# Designing a minibinder for a GIY-YIG endonuclease

The surface in question on this GIY-YIG endonuclease combines a beta strand, bearing both basic and hydrophobic side chains, with a neighbouring helix. The binder is a 71-residue miniprotein. Every structure and outcome here is computed, and none is measured.

Target sequence: MAAHYVYRVFDRDGRLIYVGCTKNLFGRLRSHEINSWWAYQAARVTSKVYPDKRSGRDAECAAIRSERPRWNLFGRGSREMWTADEYADYVIACLNLSEPMTPYRLTRLQNLARHYRNRFGRELPVPIPESAA

Starting binder: MLRGRVEIILSGDGVLLNLVPDPDAPDAPLPESLRGRPPLRLRDGTPFTGNQVVPADEAQEILDEIVARDR

Folding the sequences together gives this model.
């Protein structure tokens, strides 16, 4: 059984921005520097060690749900329970994914914007593209 | 099982590793475990005392050894 690290990434203001789980902490952090759009915001990382993958994944899941890291896309709980700020952060993270703006992706983003407006009575604080690239 | 946590501050010259008690488990023995064993040493012979900058290419080895000692 390999030890797993559940880590928390904080920005310069002390805001929790990401929670993850890995067996190779510094390899994973380097991967974030290369592949994660939010990596430039990271200022401090903490980690806790768990004896196996299951306990690490369970702790990661619980932390995402209860601590609400800003940029995690998954594990955030039911959208019906999100605040307006949490919903907006989810959309910002989706916009920053390093993927082509396909018609499918654009439709999903437009649907999220419509649902935000309907639920919170105001526009998203960020623009959604009008057409696919 | 290591119950403490590691704080990591990224810097241009290396990685600050800081072993601290977990606030959710404040009786974690992490600092005492380090004191009660032969010191963990960096490749240059410097003892690791639980709060210092280490070369980035040694950081994972240091964590792995701390975890191994805490079994």
């Amino acid at each position: 059984m390999a030890a797993h690290y559940v880590y928390r990434v904080f920005d310069r203001d002390g805001r929790l921005i990401y929670v993850g789980c890995t067996k190779n902490l510094f390899g994973r952090l380097r991967s974030h520097e290369i592949n994660s759009w939010w990596a430039y915001q990271a200022a401090r990382v903490t980690s806790k060690v768990y004896p196996d993958k299951r306990s690490g994944r369970d702790a990661e899941c619980a932390a995402i749900r209860s601590e609400r890291p800003r940029w995690n896309l998954f594990g955030r709980g039911s959208r019906e329970m999100w605040t307006a700020d949490e919903y907006a952060d989810y959309v910002i993270a989706c916009l920053n994914l390093s993927e082509p703006m396909t018609p499918y992706r654009l439709t999903r983003l437009q649907n999220l914007a419509r649902h935000y407006r309907n639920r919170f009575g105001r526009e998203l604080p960020v623009p959604i593209p009008e057409s696919a690239a | 099982m290591l119950r403490g946590r590691v704080e990591i501050i990224l810097s241009g010259d290396g990685v600050l590793l800081n072993l601290v008690p977990d606030p959710d488990a404040p009786d974690a023995p992490l600092p005492e475990s380090l004191r009660g064993r032969p010191p963990l040493r960096l490749r240059d012979g410097t003892p690791f005392t639980g709060n210092q900058v280490v070369p980035a290419d040694e950081a994972q080895e240091i964590l792995d050894e701390i975890v191994a000692r805490d079994r």

Each mutant is built on the current lead, initially the starting binder, and compared with it. Mutations always refer to the binder. The starting binder cannot be placed reliably on the target, so its contacts are unknown.

## 1. What does Q60F do?

This swaps a polar glutamine in the binder's helix for an aromatic ring. Predicted binding is reduced. The mutant also lacks a reliable placement, so contacts cannot explain the loss.

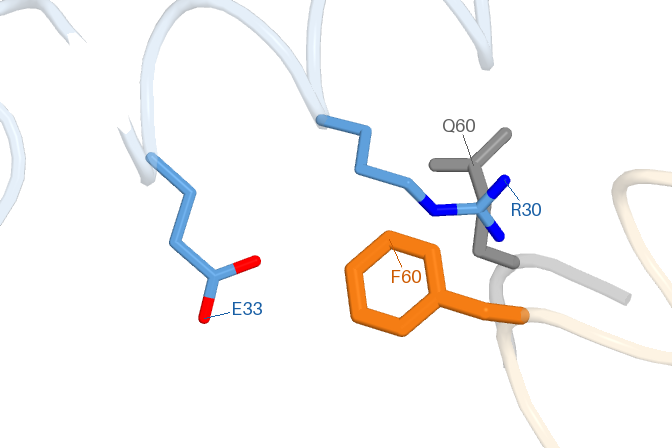
Q60F near target R30 and E33, with the old binder overlaid on the new pose (old side chain gray, new orange, target residues blue). In every panel, a dashed line is a polar contact in that particular model; the text goes by what most predictions agree on, which may be fewer bonds.

## 2. How does A59L fare?

The neighbouring alanine grows into leucine. The result is a predicted loss, with the binder's position still uncertain.

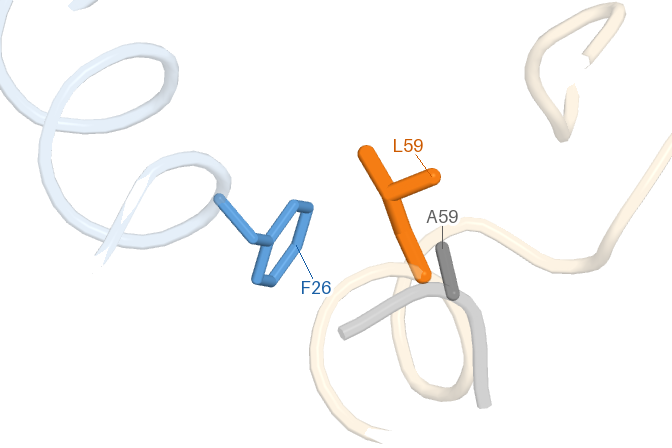
A59L beside target F26.

## 3. What comes of R5S?

Serine replaces a long, positive side chain on the binder's first strand. Predicted binding is essentially unchanged, no dependable pose emerges, and R5 stays.

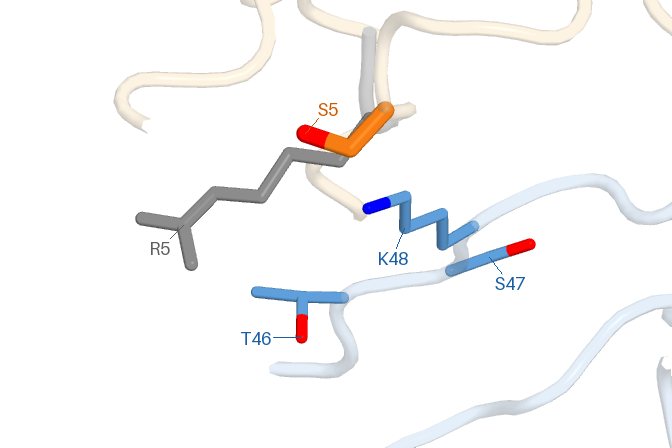
R5S with target T46, S47 and K48.

## 4. What about L63F?

A leucine in the helix becomes a larger, flatter hydrophobe. The modelled interaction gets weaker, and the complex remains too uncertain to say why.

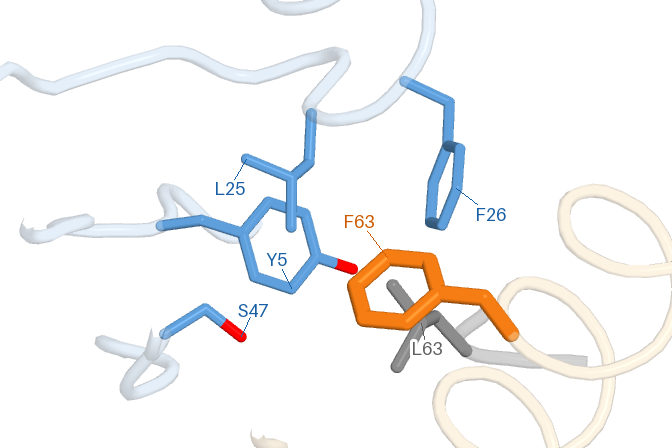
L63F with target Y5, L25, F26 and S47.

## 5. What do L2W, I8E, I9L and D22W do together?

Two loop residues become tryptophan, while the first strand gains a charge and trades isoleucine for leucine. This mutant is a poorer predicted binder. It finds no definite site, and no single mutation can be blamed.

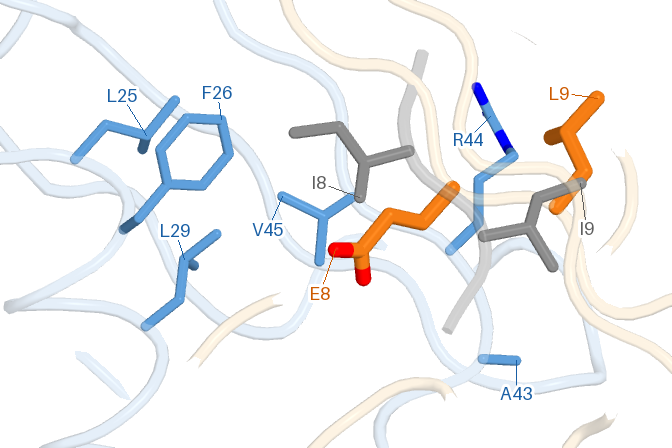
I8E and I9L with target L25, F26, L29 and A43 to V45.

## 6. How do R5K, E7V, I8V and V67R fare?

Three mutations shorten side chains on the first strand, and the fourth adds a positive charge to the helix. Together they bring a predicted loss, again without a trustworthy pose.

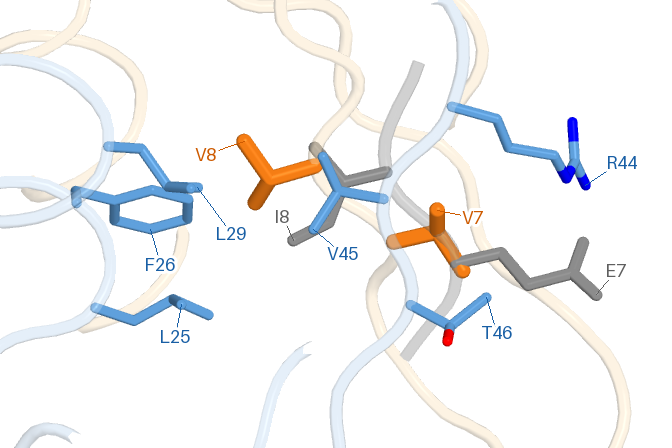
I8V and E7V with target L25, F26, L29 and R44 to T46.

## 7. What happens with Q60K?

The helix glutamine now becomes a positive lysine. Predicted binding is reduced and the placement stays unresolved. Neither replacement so far matches glutamine.

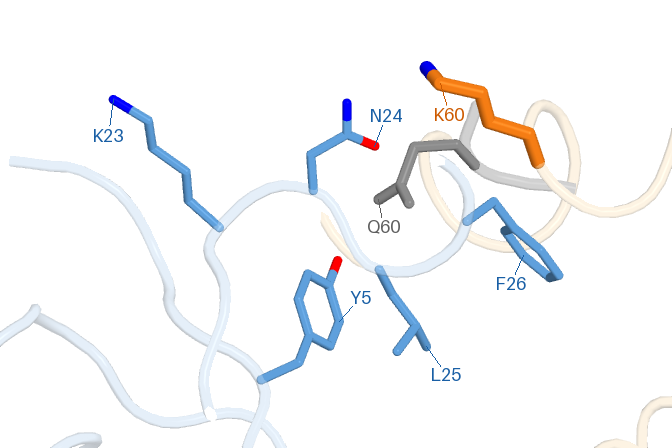
Q60K with target Y5 and K23 to F26.

## 8. What follows from L2P, R5K, E7L and L10D?

Proline enters the opening loop, and the first strand's charges are rearranged. The modelled interaction gets weaker, with no reliable interface to interpret.

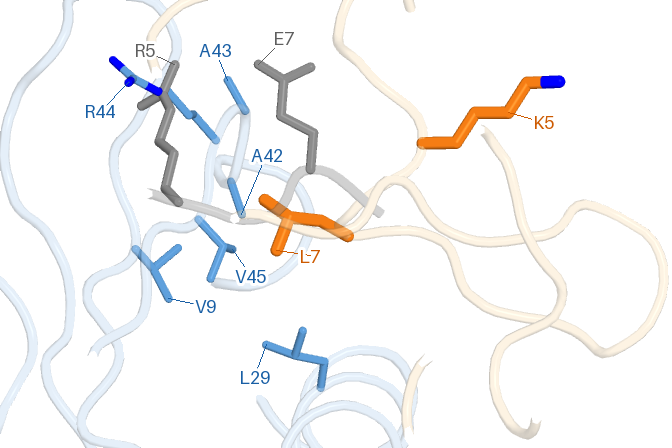
E7L and R5K with target V9, L29 and A42 to V45, the old binder overlaid on the new pose.

## 9. What do V6I, E7D, V20A and A25D do together?

The first strand gains a larger hydrophobe and a shorter acid, a second-strand valine shrinks, and a loop gains a negative charge. The predicted gain is large, and this mutant becomes the current lead.

A well-defined complex now appears. Binder I6 rests against target Y5 and S47 and makes a backbone hydrogen bond with S47, while binder D7 forms a salt bridge with target R44. Binder A20 and D25 make no lasting contact. The first strand seems to pair with the target's strand, extending its sheet, though no mutation can be credited alone.

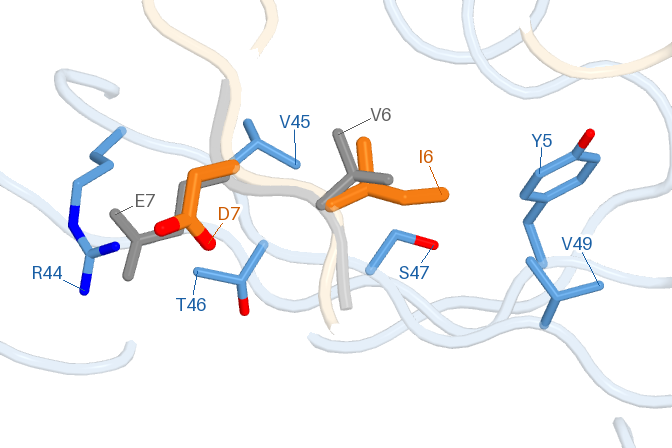
V6I and E7D with target Y5, R44 to S47 and V49.

## 10. What does I8A do?

Binder I8 nestles against target L25, F26 and V45, and its backbone hydrogen-bonds to V45. Trimming it to alanine causes a large predicted loss, and the defined pose disappears. Alanine can still make backbone bonds, so the missing hydrophobic bulk and isoleucine's preference for strands are the likely causes.

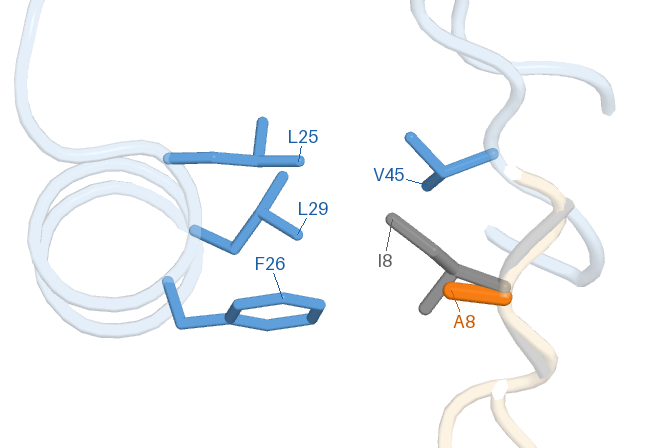
I8A with target L25, F26, L29 and V45.

## 11. How does D64E fare?

D64, in the binder's helix, only grazes target Y5. With glutamate there, predicted binding is improved, and the mutation joins the current lead. E64 touches Y5 just as lightly, so contacts do not explain the gain. Glutamate's greater preference for helices may contribute.

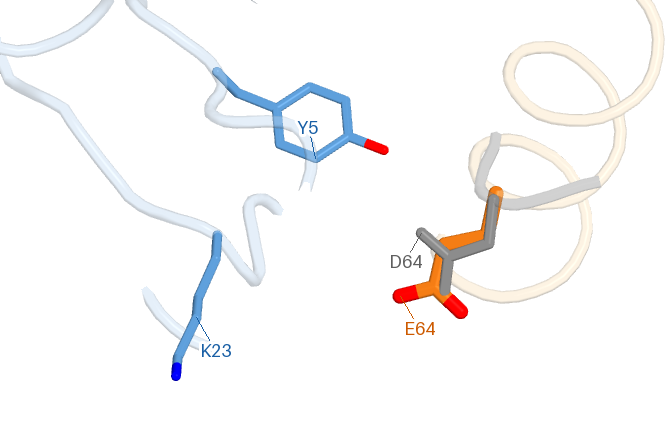
D64E with target Y5 and K23.

## 12. What happens with D22E?

Binder D22, in a loop, lies against target K48 and forms a salt bridge with it. Lengthening this acid makes the modelled interaction much weaker. E22 keeps the salt bridge but loses the close packing, which suggests that fit matters here as well as charge.

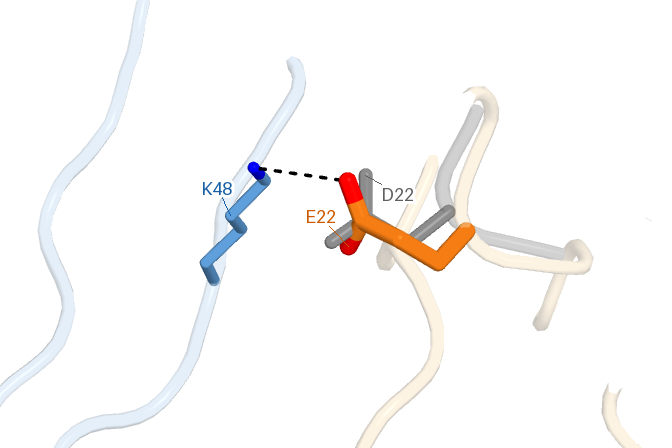
D22E beside target K48.

## 13. What comes of M1W, D7M, I8E and A59I?

In the current lead, M1 contacts target V49 and P51, and D7 only brushes R44, V45 and T46. Binder I8 meets target F26 and V45, with its backbone bond to V45, and A59 also touches F26. The mutant is a far poorer predicted binder and cannot be placed reliably. Putting a charge into the hydrophobic contact at position 8 is a plausible cause, but the other mutations may share the blame.

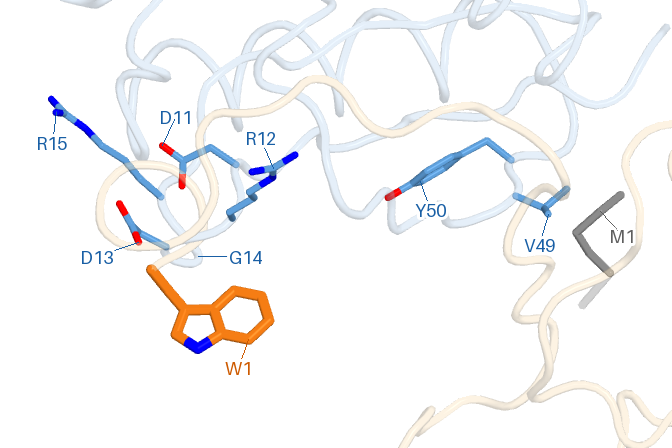
M1W with target D11 to R15, V49 and Y50, the mutant overlaid on the earlier design's pose.

## 14. What does G14T do?

G14, on the binder's second strand, has no persistent contact with the target. Threonine brings a predicted gain and is carried into the current lead. It makes no lasting contact either, so the interface offers no explanation. Threonine suits strands better than flexible glycine and may steady the fold.

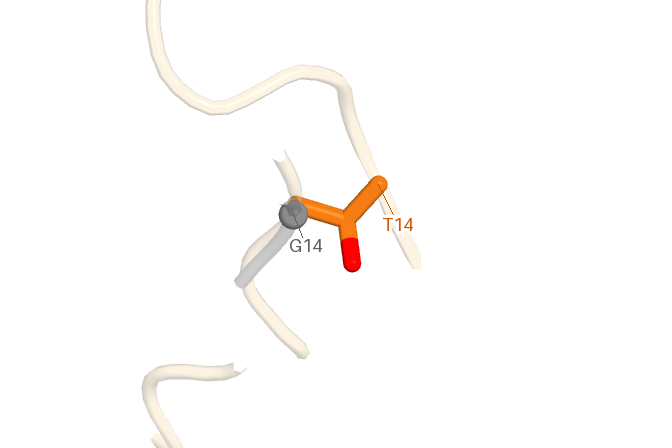
G14T, with no target residue near enough to draw.

## 15. How do R5L, I6L, D22E and D24E fare?

Binder R5 lies against target T46, close to the like-charged R44, and I6 has its backbone bond to S47. Binder D22 and D24 both form salt bridges with target K48, with D22 also packed against it. Predicted binding is sharply reduced, and the pose becomes uncertain. D22E was costly alone and could account for much of this, hiding any benefit from removing the repulsion at R5.

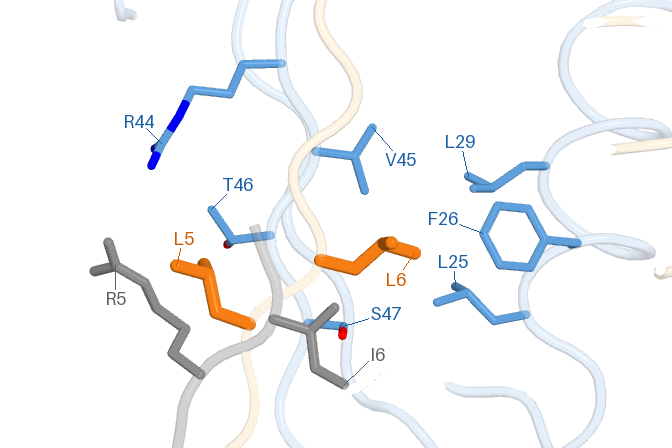
I6L and R5L with target L25, F26, L29 and R44 to S47.

## 16. What follows from G4I, D7E, V15F and V53D?

Binder G4 skims target S47 and K48, D7 pairs with R44 in a salt bridge, V15 touches F26, and V53 has no regular contact. The outcome is a large predicted loss.

The mutant still docks, and I4, F15 and D53 behave much like their predecessors, but E7 loses the salt bridge. Binder I8, I9 and L10 gain contacts with target L25, R44 and A42 respectively. Meanwhile, binder M1 and V67 leave target V49, and D22 no longer lies against K48. The binder appears to shift toward one end of the site at the other's expense.

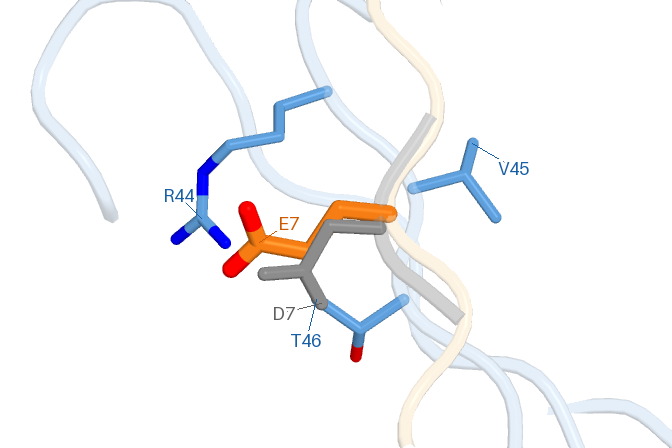
D7E with target R44, V45 and T46.

## 17. What about G4D, I6L, D7L and Q60N?

Binder G4, I6 and D7 line the target strand as before. Binder Q60 sits against target N24 and F26 and hydrogen-bonds to the backbone of L25 and F26. The modelled interaction gets far weaker, leaving no dependable pose. Leucine cannot form D7's salt bridge, and the shorter asparagine may not reach the target backbone, but these effects are not separated.

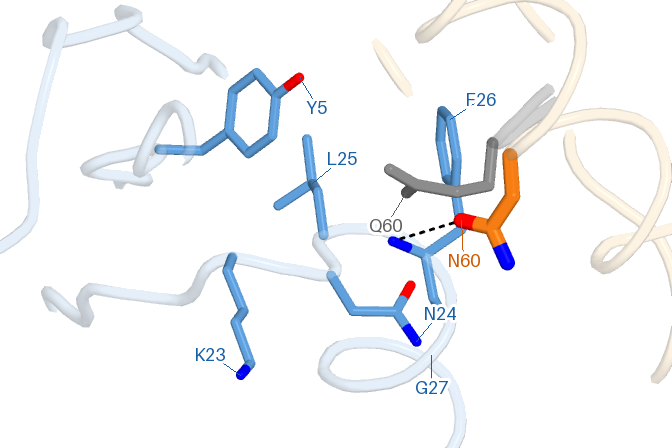
Q60N with target Y5 and K23 to G27.

## 18. What do M1W, I6S, D22Q and V67S do together?

Binder M1 covers target V49, Y50 and P51, I6 bonds to the S47 backbone, D22 engages K48, and V67 contacts Y5 and V49. This is a much poorer predicted binder, with no settled placement. Losing two hydrophobic side chains and the charge facing K48 probably contributes, though individual costs are unknown.

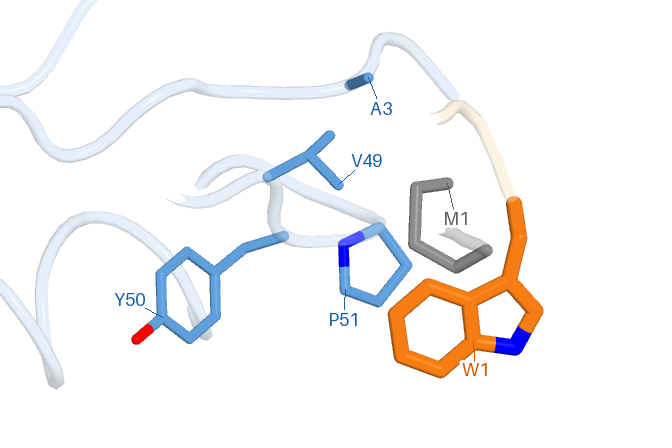
M1W with target A3, V49, Y50 and P51.

## 19. What happens with D22R?

This reverses the charge of the binder aspartate that lies against target K48 and pairs with it. A large predicted loss follows, and the pose is no longer reliable. Arginine likely repels the lysine and, like glutamate, may be too long for the spot.

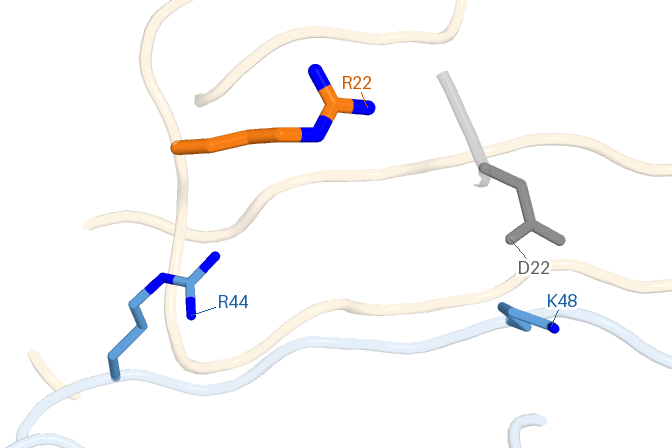
D22R with target R44 and K48, the mutant overlaid on the earlier design's pose.

## What does this target want from a binder?

The best design is mutant 14, which carries V6I, E7D, G14T, V20A, D25 in place of alanine, and D64E. It is a far better predicted binder than the start, with a confidently modelled interface.

Final binder: MLRGRIDIILSGDTVLLNLAPDPDDPDAPLPESLRGRPPLRLRDGTPFTGNQVVPADEAQEILEEIVARDR

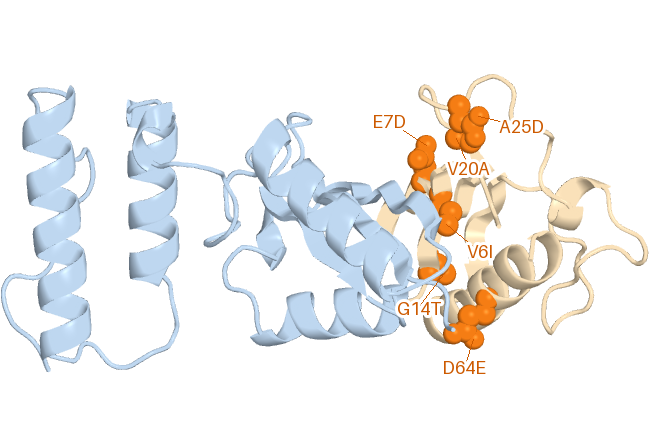
The final complex, with the target pale blue, the binder pale orange and side chains that differ from the start as orange spheres.

The predictions favor a binder strand that pairs with the target's, through backbone bonds from I6 to target S47 and from I8 to target V45. Position 8 needs a sizeable hydrophobe such as isoleucine. Binder V15, A59 and L63 join it around target F26, while M1 and V67 cover target V49, and Q60 hydrogen-bonds to the backbone of target L25 and F26. These supporting roles rest mainly on the modelled structure.

Short acids are favored opposite the target's positive charges: binder D7 at R44, and D22 and D24 at K48. The evidence is firmest for D22. Residues suited to their local structure, such as T14 and E64, also seem to help without adding contacts.

The predictions argue against shrinking I8 and against lengthening D22 or reversing its charge. They also disfavor Q60F, Q60K, A59L and L63F, although these were tested only before the binder had a defined pose.